Designing a minibinder against a bacterial dehydratase

A phenylalanine on an accessible beta strand is the landmark of this site on a bacterial dehydratase. Beside it lies a helical surface bearing methionines, and farther along is a loop with an aspartate.

Target sequence: MLNKWNYKTATVGDKLPSVEIESISRNSLALYAKASGDHNPIHIDFDYAKEVGLDDVIAHGMLIMAYLGRTLTNSIDQNNILEYGVKFSSLINIGDALLCTGCVTDIQKNDSKKLLKIELKVENQHRDKKLTGYTIINIS

Starting minibinder, 75 residues: RIRYRVDGPPDDSPLVSSILHLIKNNGLPVKRIIFELLDGTKVRVDIEADGNTWKLRIERTGKPPLYYEITREEV

Predicted starting complex, target first:
């Protein structure tokens, strides 16, 4: 039975259930390229990646953004997610295993509105920061 | 059977394709998505849902906004 964090009763400092993504593989990137239509060779062509100075192909940023989004949709009614913001901090390499986390940093109450702010991040197994982000949630 | 029809200007850039894919699969049916790429490009996607239709406004650094409409259809 999964433990469900209740965002409607959240307090500042609450941590969302994390999302763990197993080591990024070339096969997973090939499947994502087909599904998304993002055929940029930097994600699928080893020789191209070497030509532009990388050790290997790199993951699609939008794929990782989708993984981080699971930390929200696993616990929060999607209709209450008002804003989802992300900043890419570094490349995501083949072999990175990712941990997606969130922490409640603010609760704003105005007249008839209650808003929850959650800070988000994605780190690899070495604690290298890959994405930072935030979300604004309606909890009225 | 379910199908998603995309209406809007032709744009086959990998970035726009990825945005449309994200929205079509509704991993994140939010009202606004904002992201900043490693090269400093900023993207804002405003999403308005109405029944089976999602209206998207995509703003990107240094480019005019793009408008798409995604419709879920039963075929």
């Amino acid at each position: 039975m999964l433990n469900k964090w209740n965002y409607k009763t959240a307090t500042v400092g609450d941590k969302l259930p994390s999302v763990e993504i197993e080591s990024i593989s070339r096969n997973s990137l090939a499947l994502y390229a087909k599904a998304s239509g993002d055929h940029n060779p930097i994600h699928i062509d080893f020789d191209y990646a070497k030509e532009v100075g990388l050790d290997d192909v790199i993951a699609h940023g939008m794929l990782i953004m989708a993984y981080l989004g699971r930390t929200l949709t696993n616990s929060i009614d999607q209709n209450n997610i008002l804003e989802y913001g992300v900043k890419f901090s570094s490349l995501i390499n083949i072999g990175d295993a990712l941990l997606c986390t969130g922490c409640v940093t603010d609760i704003q109450k105005n007249d008839s509105k209650k808003l929850l702010k959650i800070e988000l991040k994605v780190e690899n197994q070495h604690r290298d920061k890959k994405l930072t982000g935030y979300t604004i949630i309606n909890i009225s | 059977r379910i199908r998603y029809r995309v209406d809007g200007p032709p744009d086959d850039s990998p970035l726009v394709s990825s945005i449309l894919h994200l929205i079509k699969n509704n991993g994140l049916p939010v009202k606004r998505i904002i992201f900043e790429l490693l090269d400093g490009t900023k993207v804002r996607v405003d999403i308005e849902a109405d029944g089976n239709t999602w209206k998207l406004r995509i703003e990107r650094t240094g480019k005019p906004p793009l408008y798409y409409e995604i419709t879920r259809e039963e075929v």

The binder's second strand pairs with the target strand running from Leu82 to that phenylalanine, Phe88. Its first helix lies against target residues from Tyr32 to Asp38 and against Met62 and Ala66. All structures and outcomes here are computed, and none has been checked by experiment. Each mutant is compared with the reference, the best design up to that point, and every mutation is in the binder.

Binder Glu36, in the second strand, makes backbone hydrogen bonds with target Val86 and Phe88 and rests against Lys87. What does p.Glu36Gly do?

Result: The mutation is predicted to be deleterious and is dropped. Glycine keeps the backbone bonds but loses the contact with target Lys87. That loss may be responsible, as may glycine's flexibility, which makes a strand harder to hold in shape.

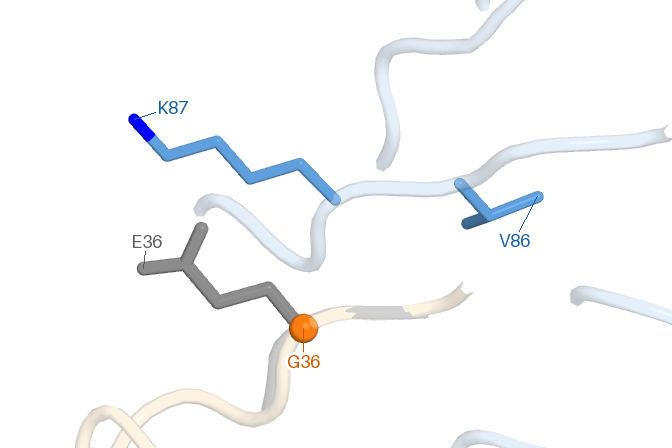
The site of p.Glu36Gly, with the old side chain in gray, the new residue in orange and target Val86 and Lys87 in blue. The close-ups each come from a single predicted structure, whose polar contacts are dashed; the description keeps to bonds found in a majority of the models.

Binder Pro29, in the loop before the second strand, only grazes target Gln78. How does p.Pro29Ser fare?

Result: This mutant outperforms the reference in silico and replaces it. Ser29 forms a hydrogen bond to target Gln78, and binder Lys31 gains a backbone hydrogen bond with target Ile81. Serine offers a hydroxyl and a less constrained backbone, which probably lets the loop settle against the target.

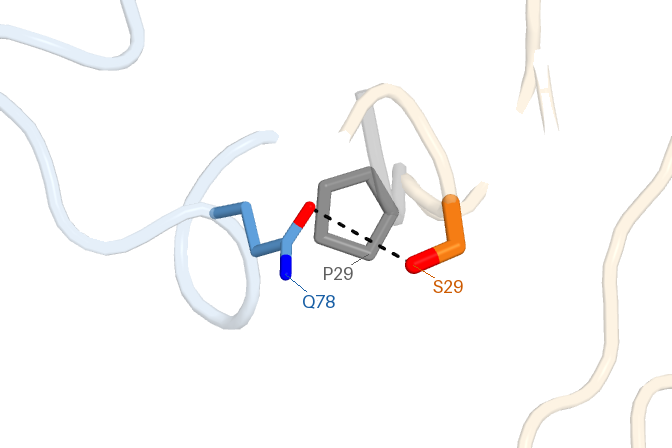
Binder mutation p.Pro29Ser beside target Gln78.

Ile33, in the binder's second strand, makes only glancing contact with target Met65 and Tyr84. Does shortening it through p.Ile33Val matter?

Result: The change is expected to hurt, so isoleucine stays. Valine brushes the same residues, and the contacts do not explain the difference.

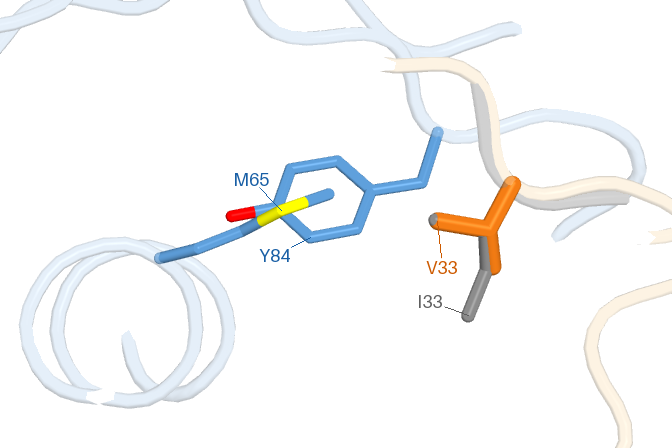
Binder mutation p.Ile33Val near target Met65 and Tyr84.

On the same strand, binder Phe35 nestles among target Met62, Met65, Val86 and Phe88. What follows from p.Phe35Leu?

Result: The mutation is predicted to be neutral and is not adopted. Leucine keeps the target methionines but gives up Val86 and Phe88. A smaller hydrophobic side chain that still reaches the methionines appears sufficient.

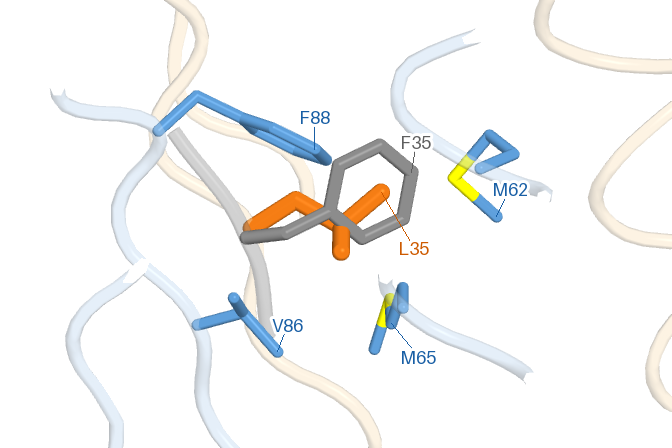
Target Met62, Met65, Val86 and Phe88 around p.Phe35Leu.

Binder Val30, in the loop, leans on target Ile81. What happens with p.Val30Pro?

Result: Proline is predicted to be beneficial, and the reference now carries both Ser29 and Pro30. The new residue keeps target Ile81 and also meets Tyr84. Proline rings often sit well against aromatic side chains, and the restricted backbone may also steady the loop as it enters the strand.

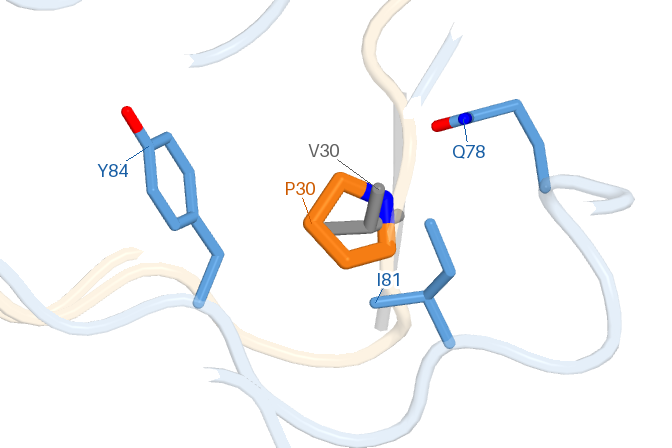
Binder mutation p.Val30Pro with target Gln78, Ile81 and Tyr84.

Pro14, in the binder's first helix, touches target Asp38. How does p.Pro14Ile compare?

Result: The mutant is level with the reference in silico and is set aside. Isoleucine still touches Asp38. Binder Ser17 shifts from target Gly37 to Ser36, while binder His21 loses its contact with Ser36 and its hydrogen bond to the target Ala35 backbone. These helix contacts seem able to rearrange at little cost.

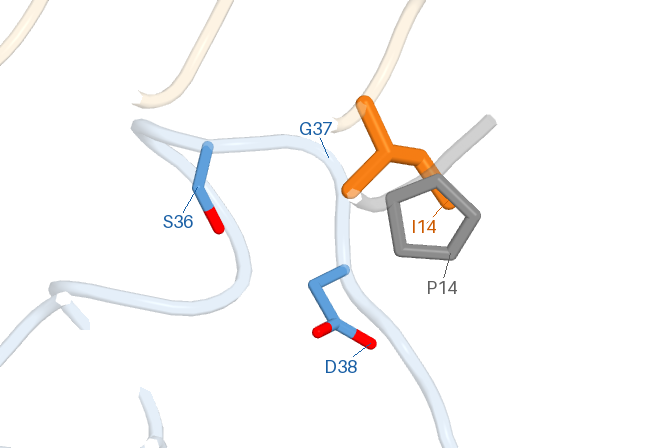
Binder mutation p.Pro14Ile beside target Ser36, Gly37 and Asp38.

Farther along that helix, binder Leu22 lies against target Met62 and Ala66. What is the effect of p.Leu22Met?

Result: Methionine is predicted to be tolerated, without a gain, so leucine remains. Met22 touches target Ala66 but not Met62. Binder Ser17 trades target Gly37 for a hydrogen bond to the Ser36 backbone, and binder His21 loses its bond to target Ala35. Either nonpolar side chain seems adequate beside the small alanine.

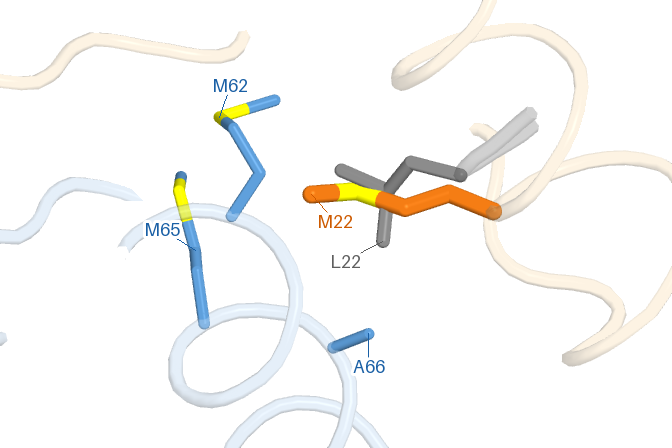
Target Met62, Met65 and Ala66 around p.Leu22Met.

Binder Pro30 sits against target Ile81 and Tyr84. What does the much larger side chain of p.Pro30Phe bring?

Result: The predicted effect is neutral, and Pro30 stays. Phenylalanine keeps those partners and adds target Leu72, Thr73 and Gln78. Binder Asn26 reaches target Ala66, and binder Gly27 and Ser29 gain hydrogen bonds to Gln78. The wider contact may be offset by the loss of proline's rigidity.

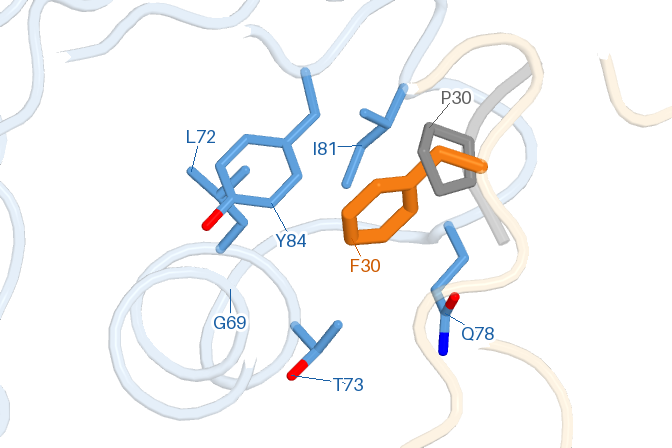
Binder mutation p.Pro30Phe among target Gly69, Leu72, Thr73, Gln78, Ile81 and Tyr84.

His21, in the binder's first helix, contacts target Tyr32, Ala35 and Ser36 and hydrogen bonds to the Ala35 backbone. How does p.His21Tyr perform?

Result: It is expected neither to help nor to hurt, and is not kept. Tyrosine retains target Tyr32 and Ala35 and reaches Ala66, but loses Ser36 and the hydrogen bond. Among other shifts, binder Ser17 and Asn26 gain bonds to the target backbone, while binder Lys31 loses its bond with target Ile81. The gains and losses plausibly cancel.

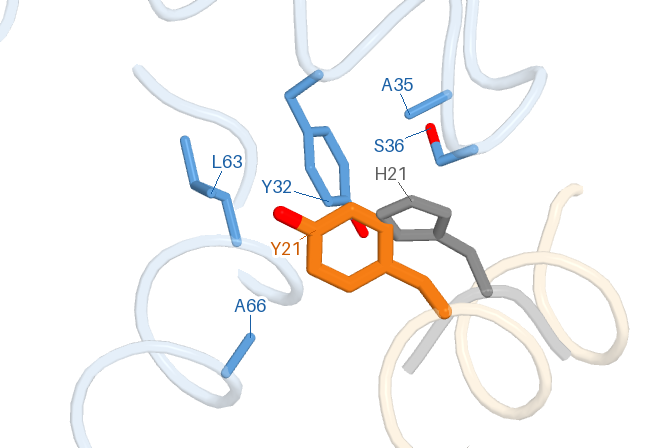
Binder mutation p.His21Tyr with target Tyr32, Ala35, Ser36, Leu63 and Ala66.

Binder Glu36 pairs with the target strand and lays its acidic side chain against target Lys87. What happens when p.Glu36Met removes the charge?

Result: The mutation is predicted to be neutral, leaving the reference unchanged. Methionine preserves the backbone bonds and the Lys87 contact. Taken with the glycine mutant, this suggests that having a substantial side chain here matters more than having a negative charge.

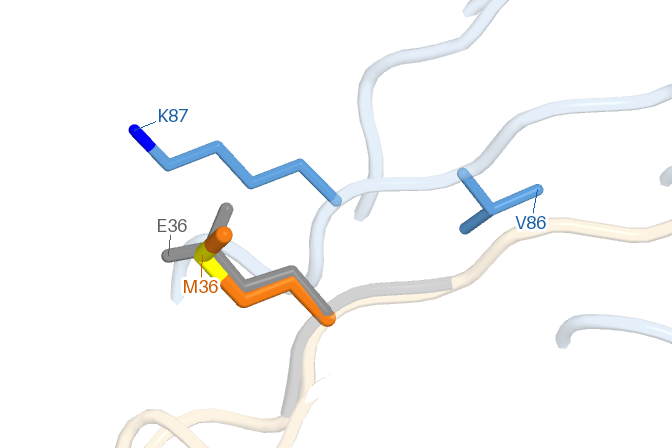
Binder mutation p.Glu36Met beside target Val86 and Lys87.

Leu38, in the binder loop after the second strand, covers target Phe88, Ser89, Ser90 and Leu91. What does p.Leu38Phe change?

Result: The two designs perform alike in silico, and leucine is retained. Phenylalanine touches the same target residues except Ser89. This end of the site apparently has room for a ring but no preference for one.

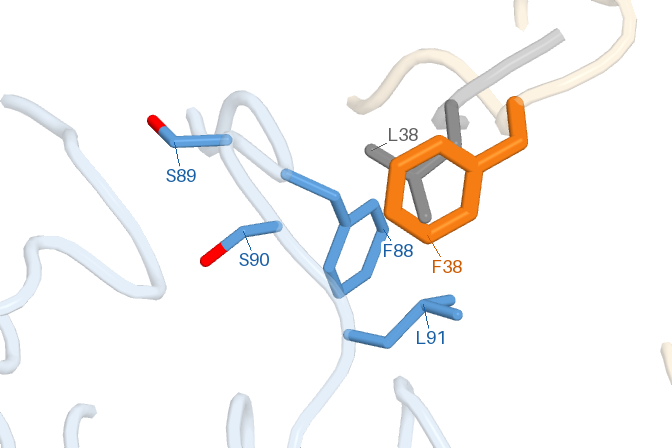
Target Phe88, Ser89, Ser90 and Leu91 around p.Leu38Phe.

Binder Lys31, just before the second strand, shares a backbone hydrogen bond with target Ile81 and rests on Leu82. How does p.Lys31Arg fare?

Result: Arginine is predicted to be tolerated but offers no advantage, so it is not carried forward. Those interactions persist, though binder Ser17 loses touch with target Gly37. Lysine and arginine both have long aliphatic stems, which probably serve equally against leucine.

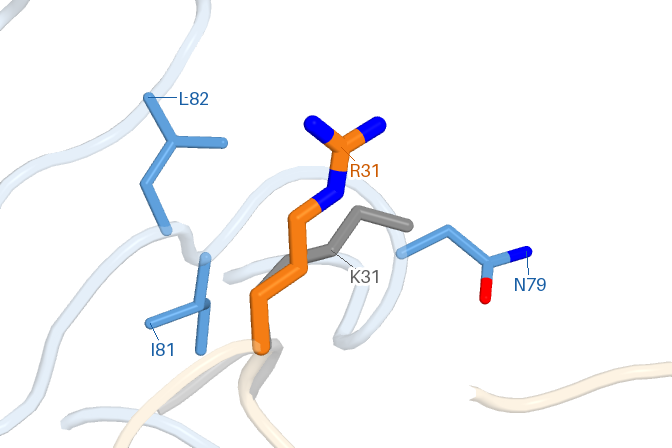
Binder mutation p.Lys31Arg near target Asn79, Ile81 and Leu82.

Arg32, in the binder's second strand, lies against target Glu83 in a salt bridge and makes backbone hydrogen bonds with Leu82 and Tyr84. What comes of p.Arg32Ala?

Result: A neutral effect is predicted, and the reference stands. Alanine loses the contact and salt bridge with target Glu83 but keeps the backbone bonds. Binder Ser17 again swaps target Gly37 for a bond to the Ser36 backbone. The salt bridge seems dispensable, perhaps because water competes for the charged groups.

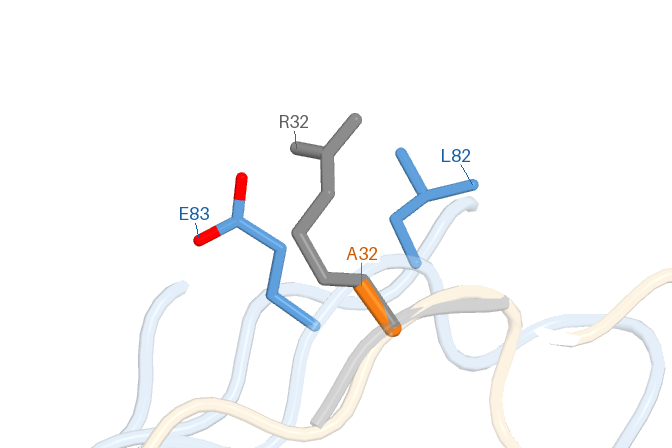
Binder mutation p.Arg32Ala beside target Leu82 and Glu83.

Ser17, in the binder's first helix, sits against target Gly37. Does the extra methyl group of p.Ser17Thr make a difference?

Result: The mutant matches the reference in silico, so serine stays. Threonine makes the same contact, suggesting that either small side chain fits against this target loop.

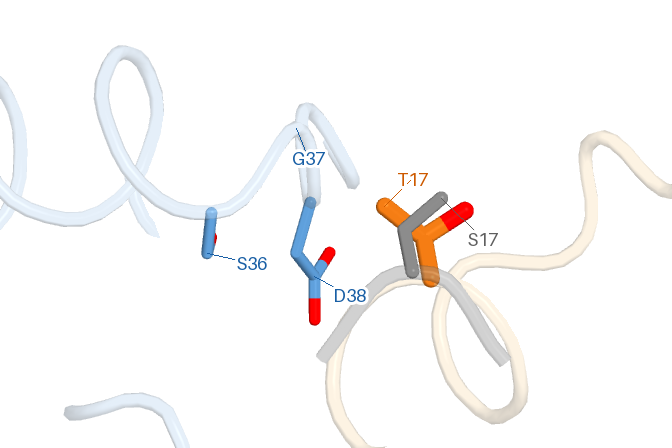
Target Ser36, Gly37 and Asp38 beside p.Ser17Thr.

Binder Ile33 still only skims target Met65 and Tyr84. What does p.Ile33Val do now that Pro30 is present?

Result: It is again predicted to be deleterious and is dropped. The faint contacts are unchanged and offer no explanation. One possibility is that isoleucine's extra carbon supports the binder's own packing behind the strand.

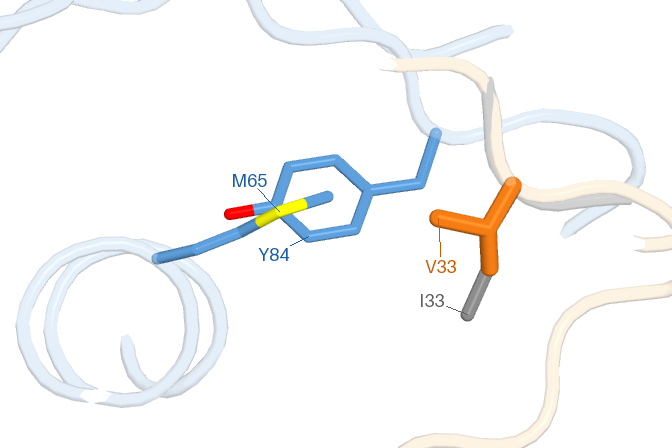
Binder mutation p.Ile33Val with target Met65 and Tyr84.

Ser18, in the binder's first helix, hydrogen bonds to target Asp38 and touches Met62. What is the effect of p.Ser18Val?

Result: This mutant underperforms in silico and is discarded. Valine keeps target Met62 but has no hydroxyl to offer Asp38. Binder Pro14 and Ser17 lose their target contacts and His21 loses its hydrogen bond, although binder Asn26, Leu28 and Pro30 gain interactions. A nonpolar, branched group beside the carboxylate probably unsettles this end of the helix.

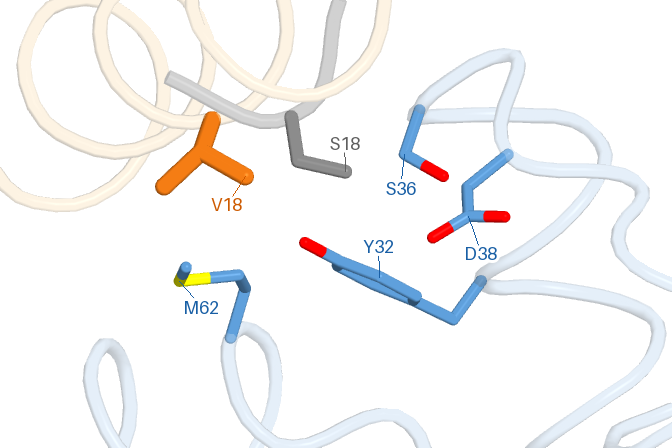
Binder mutation p.Ser18Val among target Tyr32, Ser36, Asp38 and Met62.

One helical turn earlier, binder Pro14 also rests against target Asp38. How does p.Pro14Val compare?

Result: Valine is predicted to be neutral and is not adopted. It maintains the Asp38 contact, while binder Ser17 leaves target Gly37 and binder His21 loses its bond to target Ala35. As with isoleucine, the proline ring appears unnecessary here.

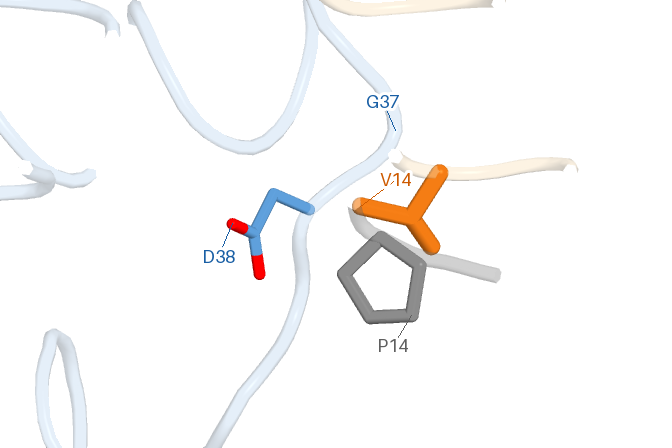
Binder mutation p.Pro14Val near target Gly37 and Asp38.

Binder Arg32 engages target Glu83 through its side chain and target Leu82 and Tyr84 through its backbone. What happens with p.Arg32Pro?

Result: The mutation is predicted to be severely damaging and is rejected. Proline still touches Glu83 and bonds with Tyr84, but the salt bridge and the backbone bond with Leu82 disappear. In the binder loop, Leu28, Ser29 and Pro30 lose interactions with target Tyr84, Gln78 and Ile81 respectively, though binder Lys31 gains contact with Ile81. Because alanine does without the salt bridge, the likely cause is the backbone: proline has no amide hydrogen to donate and can distort a paired strand.

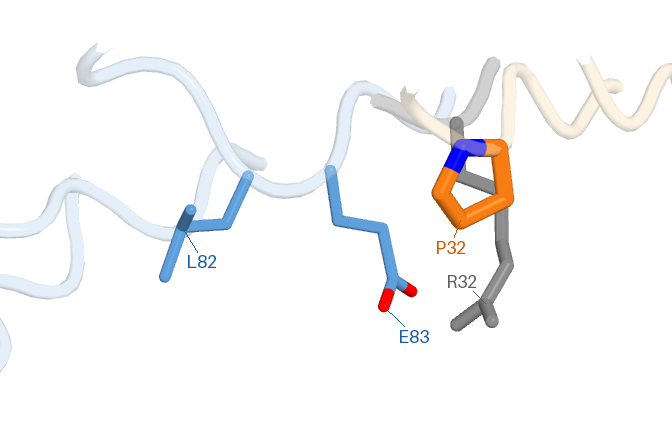
Binder mutation p.Arg32Pro beside target Leu82 and Glu83.

The best design overall carries p.Pro29Ser and p.Val30Pro. It far outperforms the starting design in silico, and its interface is predicted with confidence.

Final sequence: RIRYRVDGPPDDSPLVSSILHLIKNNGLSPKRIIFELLDGTKVRVDIEADGNTWKLRIERTGKPPLYYEITREEV

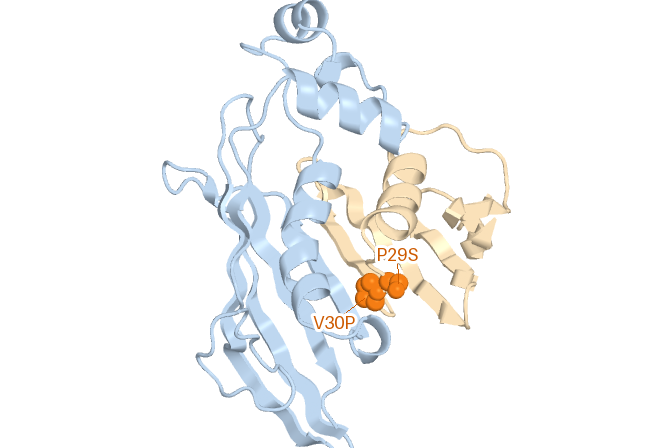
The whole final complex, with the target in pale blue, the binder in pale orange and the changed side chains, Ser29 and Pro30, as orange spheres.

The predictions favor a binder whose backbone pairs without interruption along target Ile81 to Phe88, through binder positions 31, 32, 34 and 36. In the preceding loop they favor serine at 29, within hydrogen bonding reach of target Gln78, and proline or phenylalanine at 30, against target Ile81 and Tyr84. On the strand, they support isoleucine at 33, a hydrophobic residue at 35 facing target Met62 and Met65, and a long side chain, charged or not, at 36 beside target Lys87. On the helix, they favor a small hydrogen bond donor at 18 for target Asp38.

Binder positions 14, 17, 21, 22, 31 and 38 accept the replacements tried without predicted gain, and the salt bridge at 32 appears optional. The modelled changes to avoid are valine at 18 or 33, glycine at 36 and, above all, proline at 32, where the target strand needs a backbone hydrogen bond donor.